# Tuning a minibinder against esterase YqiA

The target is esterase YqiA from Gammaproteobacteria.

Target sequence: MPVLLIYIHGFNSSPLSLKAQQMQQWCEIHRPDIKLEVPRLACYPAAAAAQLNALVDRYKGDYRIGLVGSSLGGYLSAWLNSQHGFPAVVINPAVKPYELLADYLGPQKNPYTGEQYLLETHHMDELKALDTESITHPESMWLLQQEGDEVLDYRQAVAKYQGCKQTVEAGGDHAFVGFERYPAEIIQFLGL

Starting binder sequence: MKKQLTEEEFEELFKEAGSDVKLAKKYYRIYKRNPGFDSENIKEILRETAPSPEFRIFFLMAF

Every structure and every gain or loss in binding below is a computed prediction, unchecked by experiment.

## Design 1: F37W, N41Q, L60A, F63W

In the starting binder, Phe37 rests on the target's Pro111 and Tyr112, Asn41 on its Lys109 and Pro111, and Leu60 on its Glu150 and Val151. The binder's terminal Phe63 touches target Ala175 and makes backbone hydrogen bonds to target Lys19 and Ser70.

The calculation disfavors these four substitutions. The variant cannot be placed reliably on the target, so contacts offer no explanation.

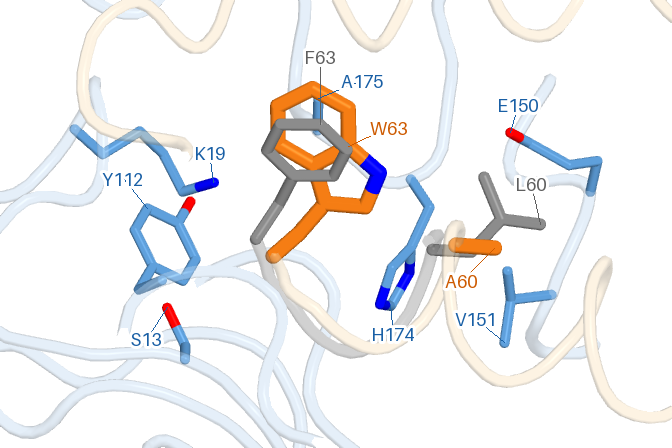
F63W and L60A near target Lys19, Glu150, Val151 and Ala175, with old side chains gray, new ones orange and target residues blue. Only one of the repeated predictions is pictured each time, with dashes for its possible hydrogen bonds; the text goes by what most predictions agree on, which may be fewer bonds.

## Design 2: I57H

Ile57, in the binder's fourth helix, lies against target Tyr104. With histidine here, the prediction is about level with the starting design, which is retained.

His57 still meets that tyrosine, and binder Ala62 picks up target Pro111. Either side chain seems able to cover the tyrosine ring.

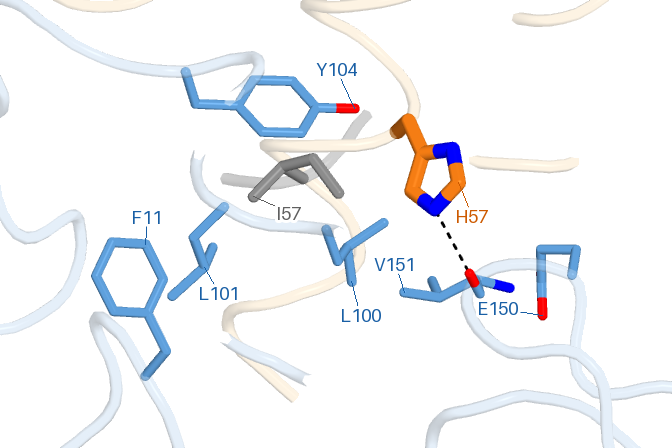
I57H among target Phe11, Leu100, Leu101 and Tyr104.

## Design 3: F58Q

Phe58, also in the fourth helix, only grazes target Asn12. Glutamine comes out ahead in the prediction, and F58Q is carried forward.

Gln58 lies against target Gln108 and hydrogen-bonds to the backbone of target Lys109. Binder Asn41 and Arg56 gain hydrogen bonds to the target backbone at Pro111 and Glu150, respectively. The likely benefit is that an amide can pair with exposed backbone, which a phenyl ring cannot do.

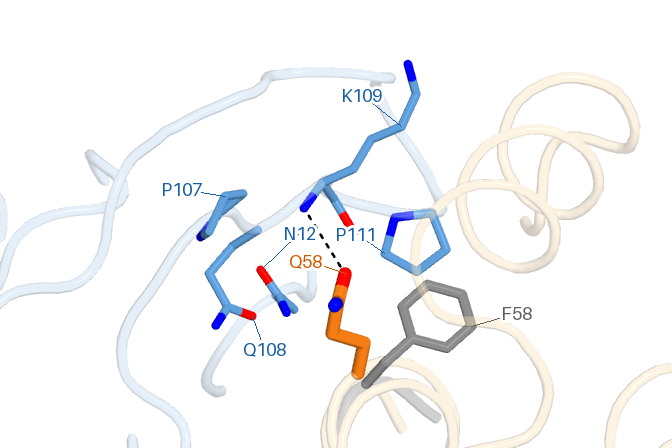
F58Q beside target Asn12, Gln108 and Lys109.

## Design 4: R33M, N41L

Arg33, in the binder's second helix, forms a salt bridge with target Asp173. Asn41, in the third, touches target Lys109 and Pro111 and bonds to the proline's backbone. The pair of substitutions comes out behind the best design so far.

Met33 merely brushes target Leu18, while Leu41 contacts target Pro111 and Gly114. Binder Arg56 loses its hydrogen bond. Lost polar contacts may be the cost, although binder Arg29 takes over the bridge to Asp173 and binder Glu48 gains one to Lys109.

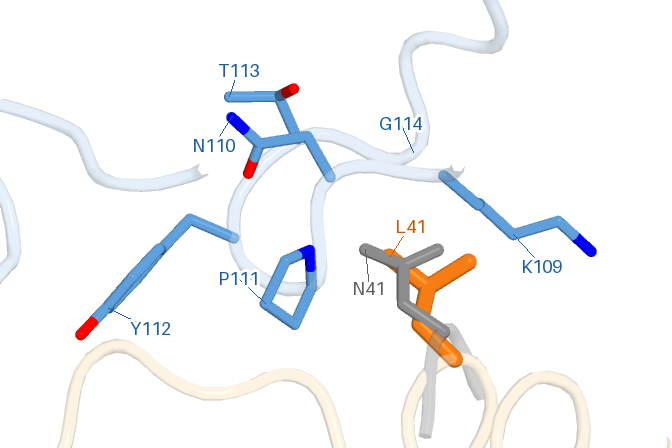
N41L beside target Lys109, Pro111 and Gly114.

## Design 5: G36F, P53Y, L60H, M61L

Gly36, in a binder loop, scarcely reaches target Leu16 and Tyr112. Along the fourth helix, Pro53 meets target Tyr104, Leu60 meets target Glu150 and Val151, and Met61 sits among target Phe11, Leu100 and Val151.

This combination is disfavored by the calculation, and no dependable complex emerges. Disturbed hydrophobic packing at positions 60 and 61 is one possible cause.

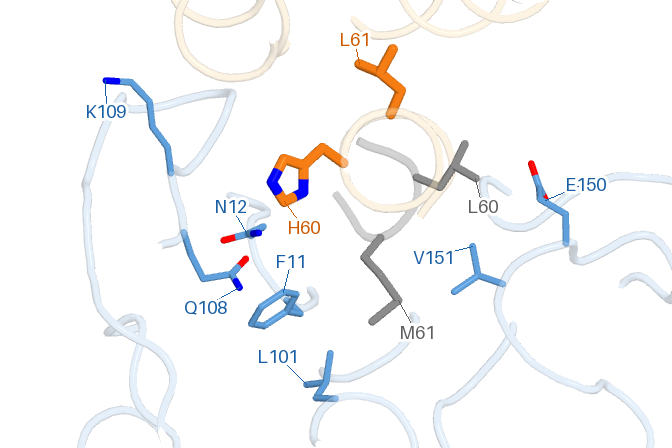
L60H and M61L, laid onto the earlier design's pose, near target Phe11, Glu150 and Val151.

## Design 6: D38E, I45E, L60V, A62T

The binder's loop residue Asp38 bonds backbone to backbone with target Pro111, and Ile45, in the third helix, covers target Lys109 and Pro111. Leu60 rests on target Glu150 and Val151. Ala62 fits against target Asn12 and Pro111, its backbone bonding to target Ser13 and Tyr112.

The prediction puts this design far behind, with no trustworthy placement. A charge at position 45 or extra bulk at 62 could be responsible, but neither is tested alone.

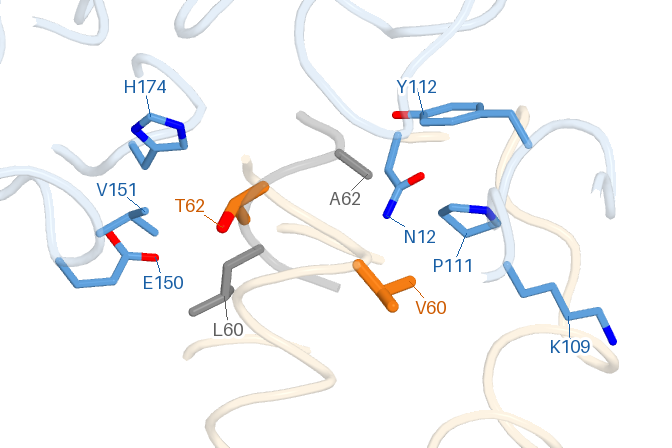
A62T and L60V near target Asn12, Tyr112, Glu150 and Val151.

## Design 7: K2E, E54L

Lys2, near the binder's amino terminus, has only glancing contact with target Leu16, as does the fourth helix's Glu54 with target Tyr104. The calculation favors the two substitutions, and both are kept.

Glu2 has no lasting target contact, whereas Leu54 settles against the tyrosine. A nonpolar side chain plausibly suits that ring better than a carboxylate, though K2E may also contribute. Binder Asn41 loses its hydrogen bond, which suggests that bond is dispensable.

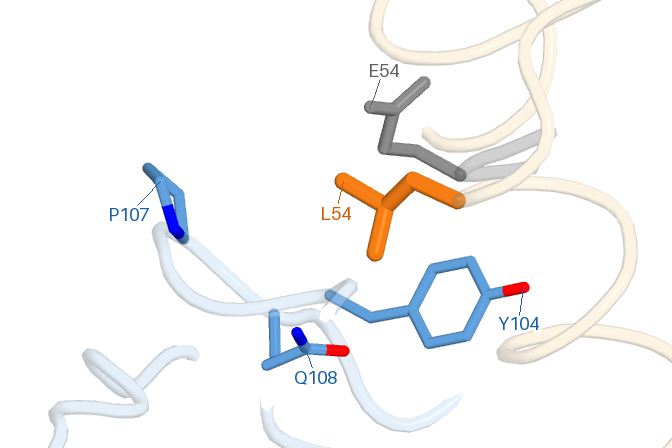
E54L beside target Tyr104, Pro107 and Gln108.

## Design 8: F37L, S39T, R56K, F63V

The binder's loop residue Phe37 covers target Pro111 and Tyr112, while Ser39, in the third helix, has no stable partner on the target. Arg56 bonds to the backbone of target Glu150, and Phe63 contacts target Lys19 and Ala175.

This design comes out far ahead in the prediction, and all four substitutions are carried forward.

The new residues keep their predecessors' contacts. Binder Gln58 gains a backbone hydrogen bond to target Asn12, and target Tyr112 trades contact with binder Asn34 for packing against binder Ala62. Smaller aliphatic side chains at 37 and 63 may let the binder seat better, but the credit cannot be divided.

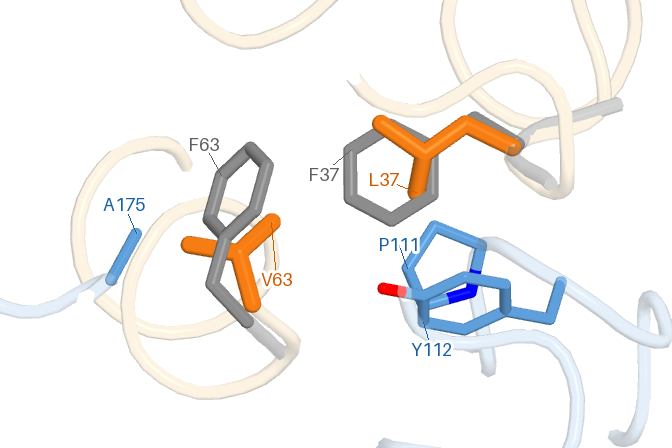
F63V and F37L with target Pro111, Tyr112 and Ala175.

## Design 9: L37A, D38T, E44R, I45L

All four binder positions face one stretch of the target. Leu37 covers its Pro111 and Tyr112, Asp38 bonds to its Pro111 backbone, Glu44 forms a salt bridge with its Lys109, and Ile45 touches its Lys109 and Pro111.

The calculation strongly disfavors the set and finds no reliable arrangement. Alanine probably gives up packing, and arginine would put a positive charge beside the lysine.

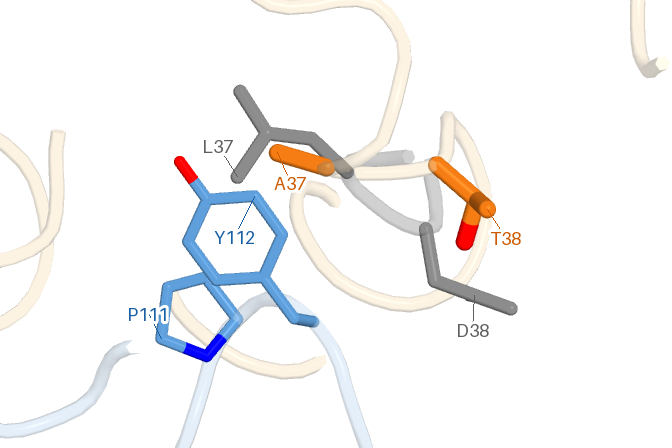
L37A and D38T beside target Pro111 and Tyr112.

## Design 10: K26G, I57K, L60F, M61A

Lys26, in the binder's second helix, forms a salt bridge with target Glu150. Binder Ile57, Leu60 and Met61 together cover target Phe11, Leu100, Tyr104, Glu150 and Val151. The variant falls far behind the best design so far.

Gly26 loses the bridge, Phe60 retains only target Glu150, and Ala61 touches target Tyr104 in place of methionine's hydrophobic partners. Lys57 stays on that tyrosine and adds a backbone hydrogen bond. Lost nonpolar packing and charge pairing probably both matter.

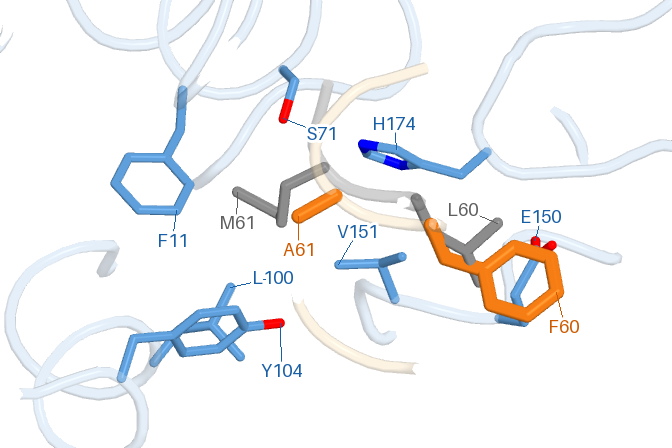
M61A and L60F among target Phe11, Leu100, Tyr104, Glu150 and Val151.

## Design 11: D38N, N41V

Binder Asp38 shares a backbone hydrogen bond with target Pro111, and Asn41 leans on target Lys109 and Pro111. The calculation has no clear preference, so the pair is not adopted here.

Asn38 preserves the bond, which needs no side chain atoms, and Val41 adds target Gly114. Binder Glu48 gains a salt bridge to target Lys109 while Gln58 loses its bond to target Asn12, so the changes may cancel.

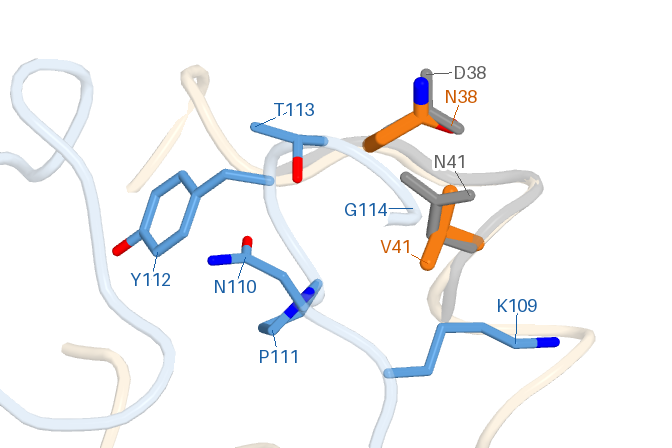
N41V and D38N beside target Lys109, Pro111 and Gly114.

## Design 12: K26N, N34Y

Binder Lys26 pairs with target Glu150, and the loop residue Asn34 now only skims target Leu18 and Tyr112. Together, these substitutions are heavily disfavored.

Tyr34 gains packing against target Leu18 and Ala175, but Asn26 makes no persistent contact, and binder Gln58 loses its bond to target Asn12. As in design 10, removing the salt bridge is a plausible cost, though the bulky tyrosine could share the blame.

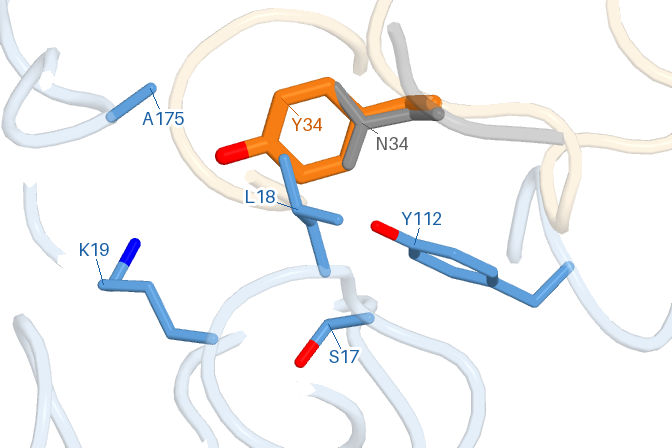
N34Y near target Leu18, Tyr112 and Ala175.

## Design 13: I30R, R33H, L37K, I45K

In the binder's second helix, Ile30 lightly touches target Glu150 and Asp173, and Arg33 at this stage just brushes target Leu18 and Val177. Leu37 and Ile45 both rest on target Pro111.

The design comes out far behind, and its position on the target is uncertain. Charged lysines are probably poor replacements for the nonpolar side chains around the proline.

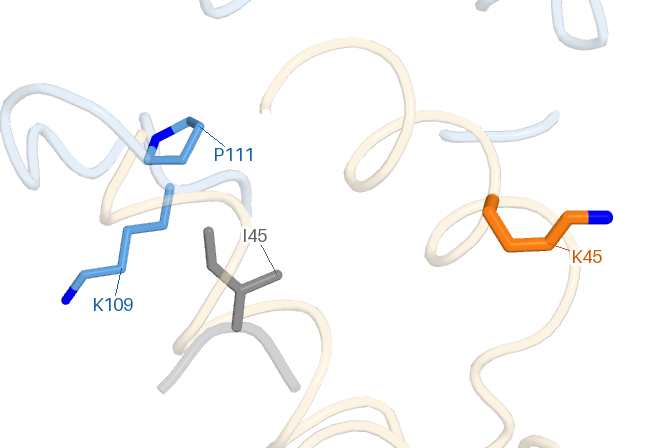
I45K, laid onto the earlier design's pose, beside target Lys109 and Pro111.

## Design 14: L37W, D38W, P53V, A62Y

Binder Leu37 and Asp38 hold target Pro111, Pro53 meets target Tyr104, and Ala62 nestles among target Asn12, Pro111 and Tyr112.

The calculation disfavors these substitutions by a wide margin. With no credible complex to inspect, crowding by the new aromatic rings remains a guess.

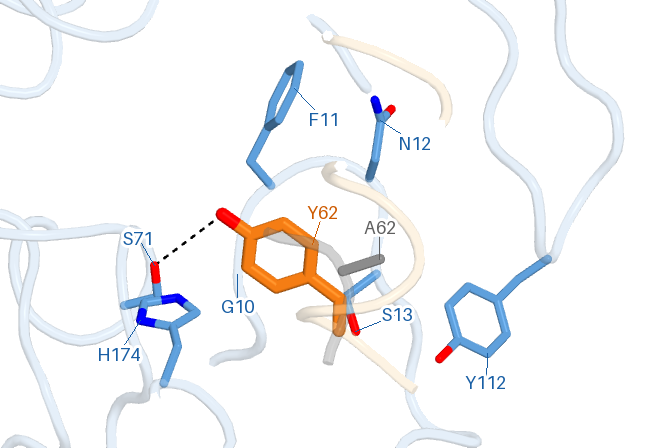
A62Y among target Asn12, Ser13, Tyr112 and His174.

## Design 15: L37M, L60V

Binder Leu37 lies on target Pro111 and Tyr112, and Leu60 on target Glu150 and Val151. These conservative substitutions come out behind in the prediction.

Both new residues keep the same partners. Elsewhere, some contacts are gained, but binder Gln58 loses its bond to target Asn12 and Ala62 its packing on target Tyr112. Leucine's shape may fit better at one or both sites, though the contacts do not settle this.

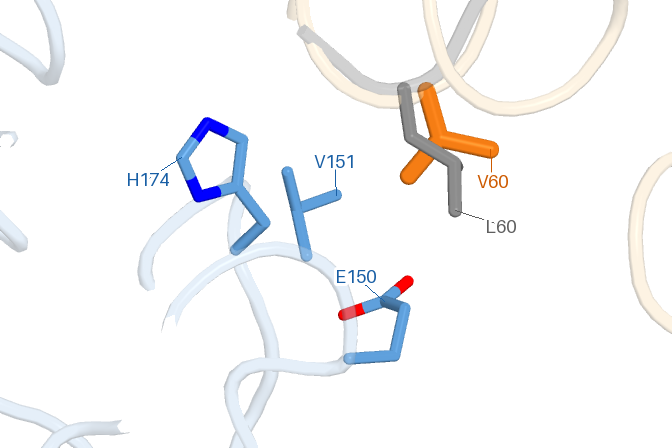
L60V beside target Glu150, Val151 and His174.

## Design 16: V63L

The binder's terminal Val63 touches target Ala175 and bonds through its backbone to target Lys19. Leucine is disfavored relative to the best design so far.

Leu63 keeps both contacts, but its neighbors change. Binder Gln58 loses target Asn12 and Gln108, and Ala62 its packing on target Tyr112, while Ile57 gains target Phe11 and Met61 a bond to target His174. The longer side chain may shift the helix end, which would fit a preference for compactness here.

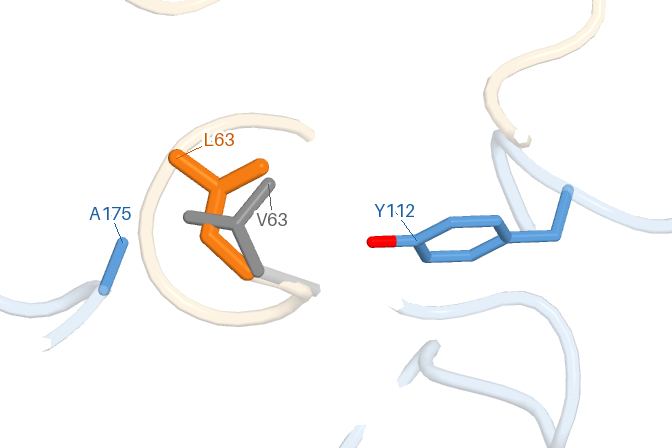
V63L near target Tyr112 and Ala175.

## Design 17: N34E, D38N, N41V, L46I

Binder Asn34 hardly reaches target Leu18 and Tyr112, Asp38 and Asn41 sit against target Pro111, and Leu46, in the third helix, has no sustained target contact. The calculation favors this design, and all four substitutions are kept.

Glu34 lies against target Leu18 and hydrogen-bonds to its backbone and to target Tyr112. Asn38 and Val41 behave as in design 11, and Ile46 stays off the interface. Binder Glu48 bridges to target Lys109 and Met61 bonds to target His174, while Gln58 and Ala62 lose their bonds to target Asn12 and Tyr112, respectively.

Since D38N and N41V together were neutral, the gain probably involves N34E or L46I. The glutamate's new hydrogen bonds make it the likelier source.

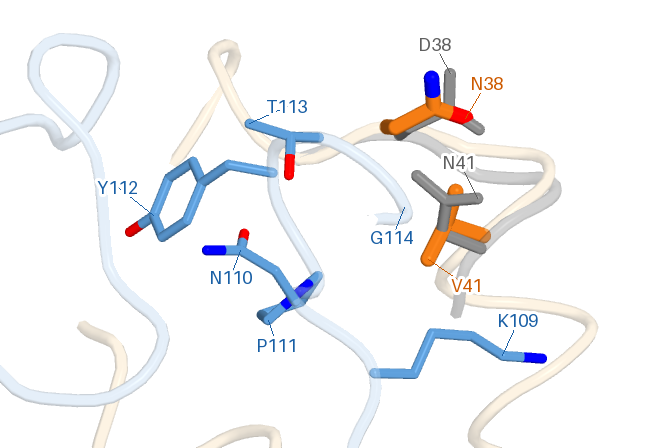
N41V and D38N with target Lys109, Pro111, Tyr112 and Gly114.

## The final design

Design 17 is the best overall and comes out far ahead of the start in the prediction. It carries K2E, N34E, F37L, D38N, S39T, N41V, L46I, E54L, R56K, F58Q and F63V.

Final sequence: MEKQLTEEEFEELFKEAGSDVKLAKKYYRIYKREPGLNTEVIKEIIRETAPSPLFKIQFLMAV

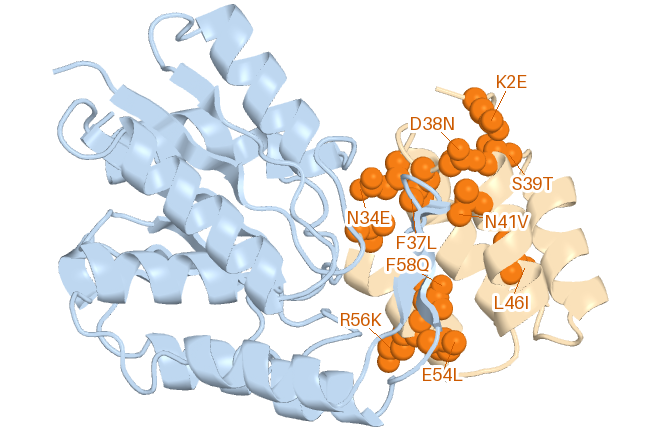
The whole final complex, with the target pale blue, the binder pale orange and side chains that differ from the start as orange spheres.

## What this target wants from a binder

The predictions favor nonpolar side chains on two target surfaces. Binder Leu37, Val41 and Ile45 surround target Pro111, beside a backbone hydrogen bond from position 38. Binder Pro53, Ile57, Leu60 and Met61 cover the patch formed by target Phe11, Leu100, Leu101, Tyr104 and Val151. There is some latitude, as asparagine at 41 and histidine at 57 are tolerated.

Around these surfaces, the predictions favor polar side chains that reach a partner. Glutamine at 58 has the clearest support, and glutamate at 34 is a likely contributor. Binder Glu44 and Glu48 complement target Lys109, and binder Arg33 complements target Asp173. At the binder's terminus, compact residues are preferred: alanine at 62 and valine at 63.

The calculations argue against leucine at 63 and, less directly, against bulk at 62, charge at 37 or 45, a positive residue at 44, and replacing Leu60 or Met61. Both designs that remove Lys26 also fall far behind, although its salt bridge is not among the final contacts. Apart from V63L, these cautions come from combined substitutions, so each remains an inference.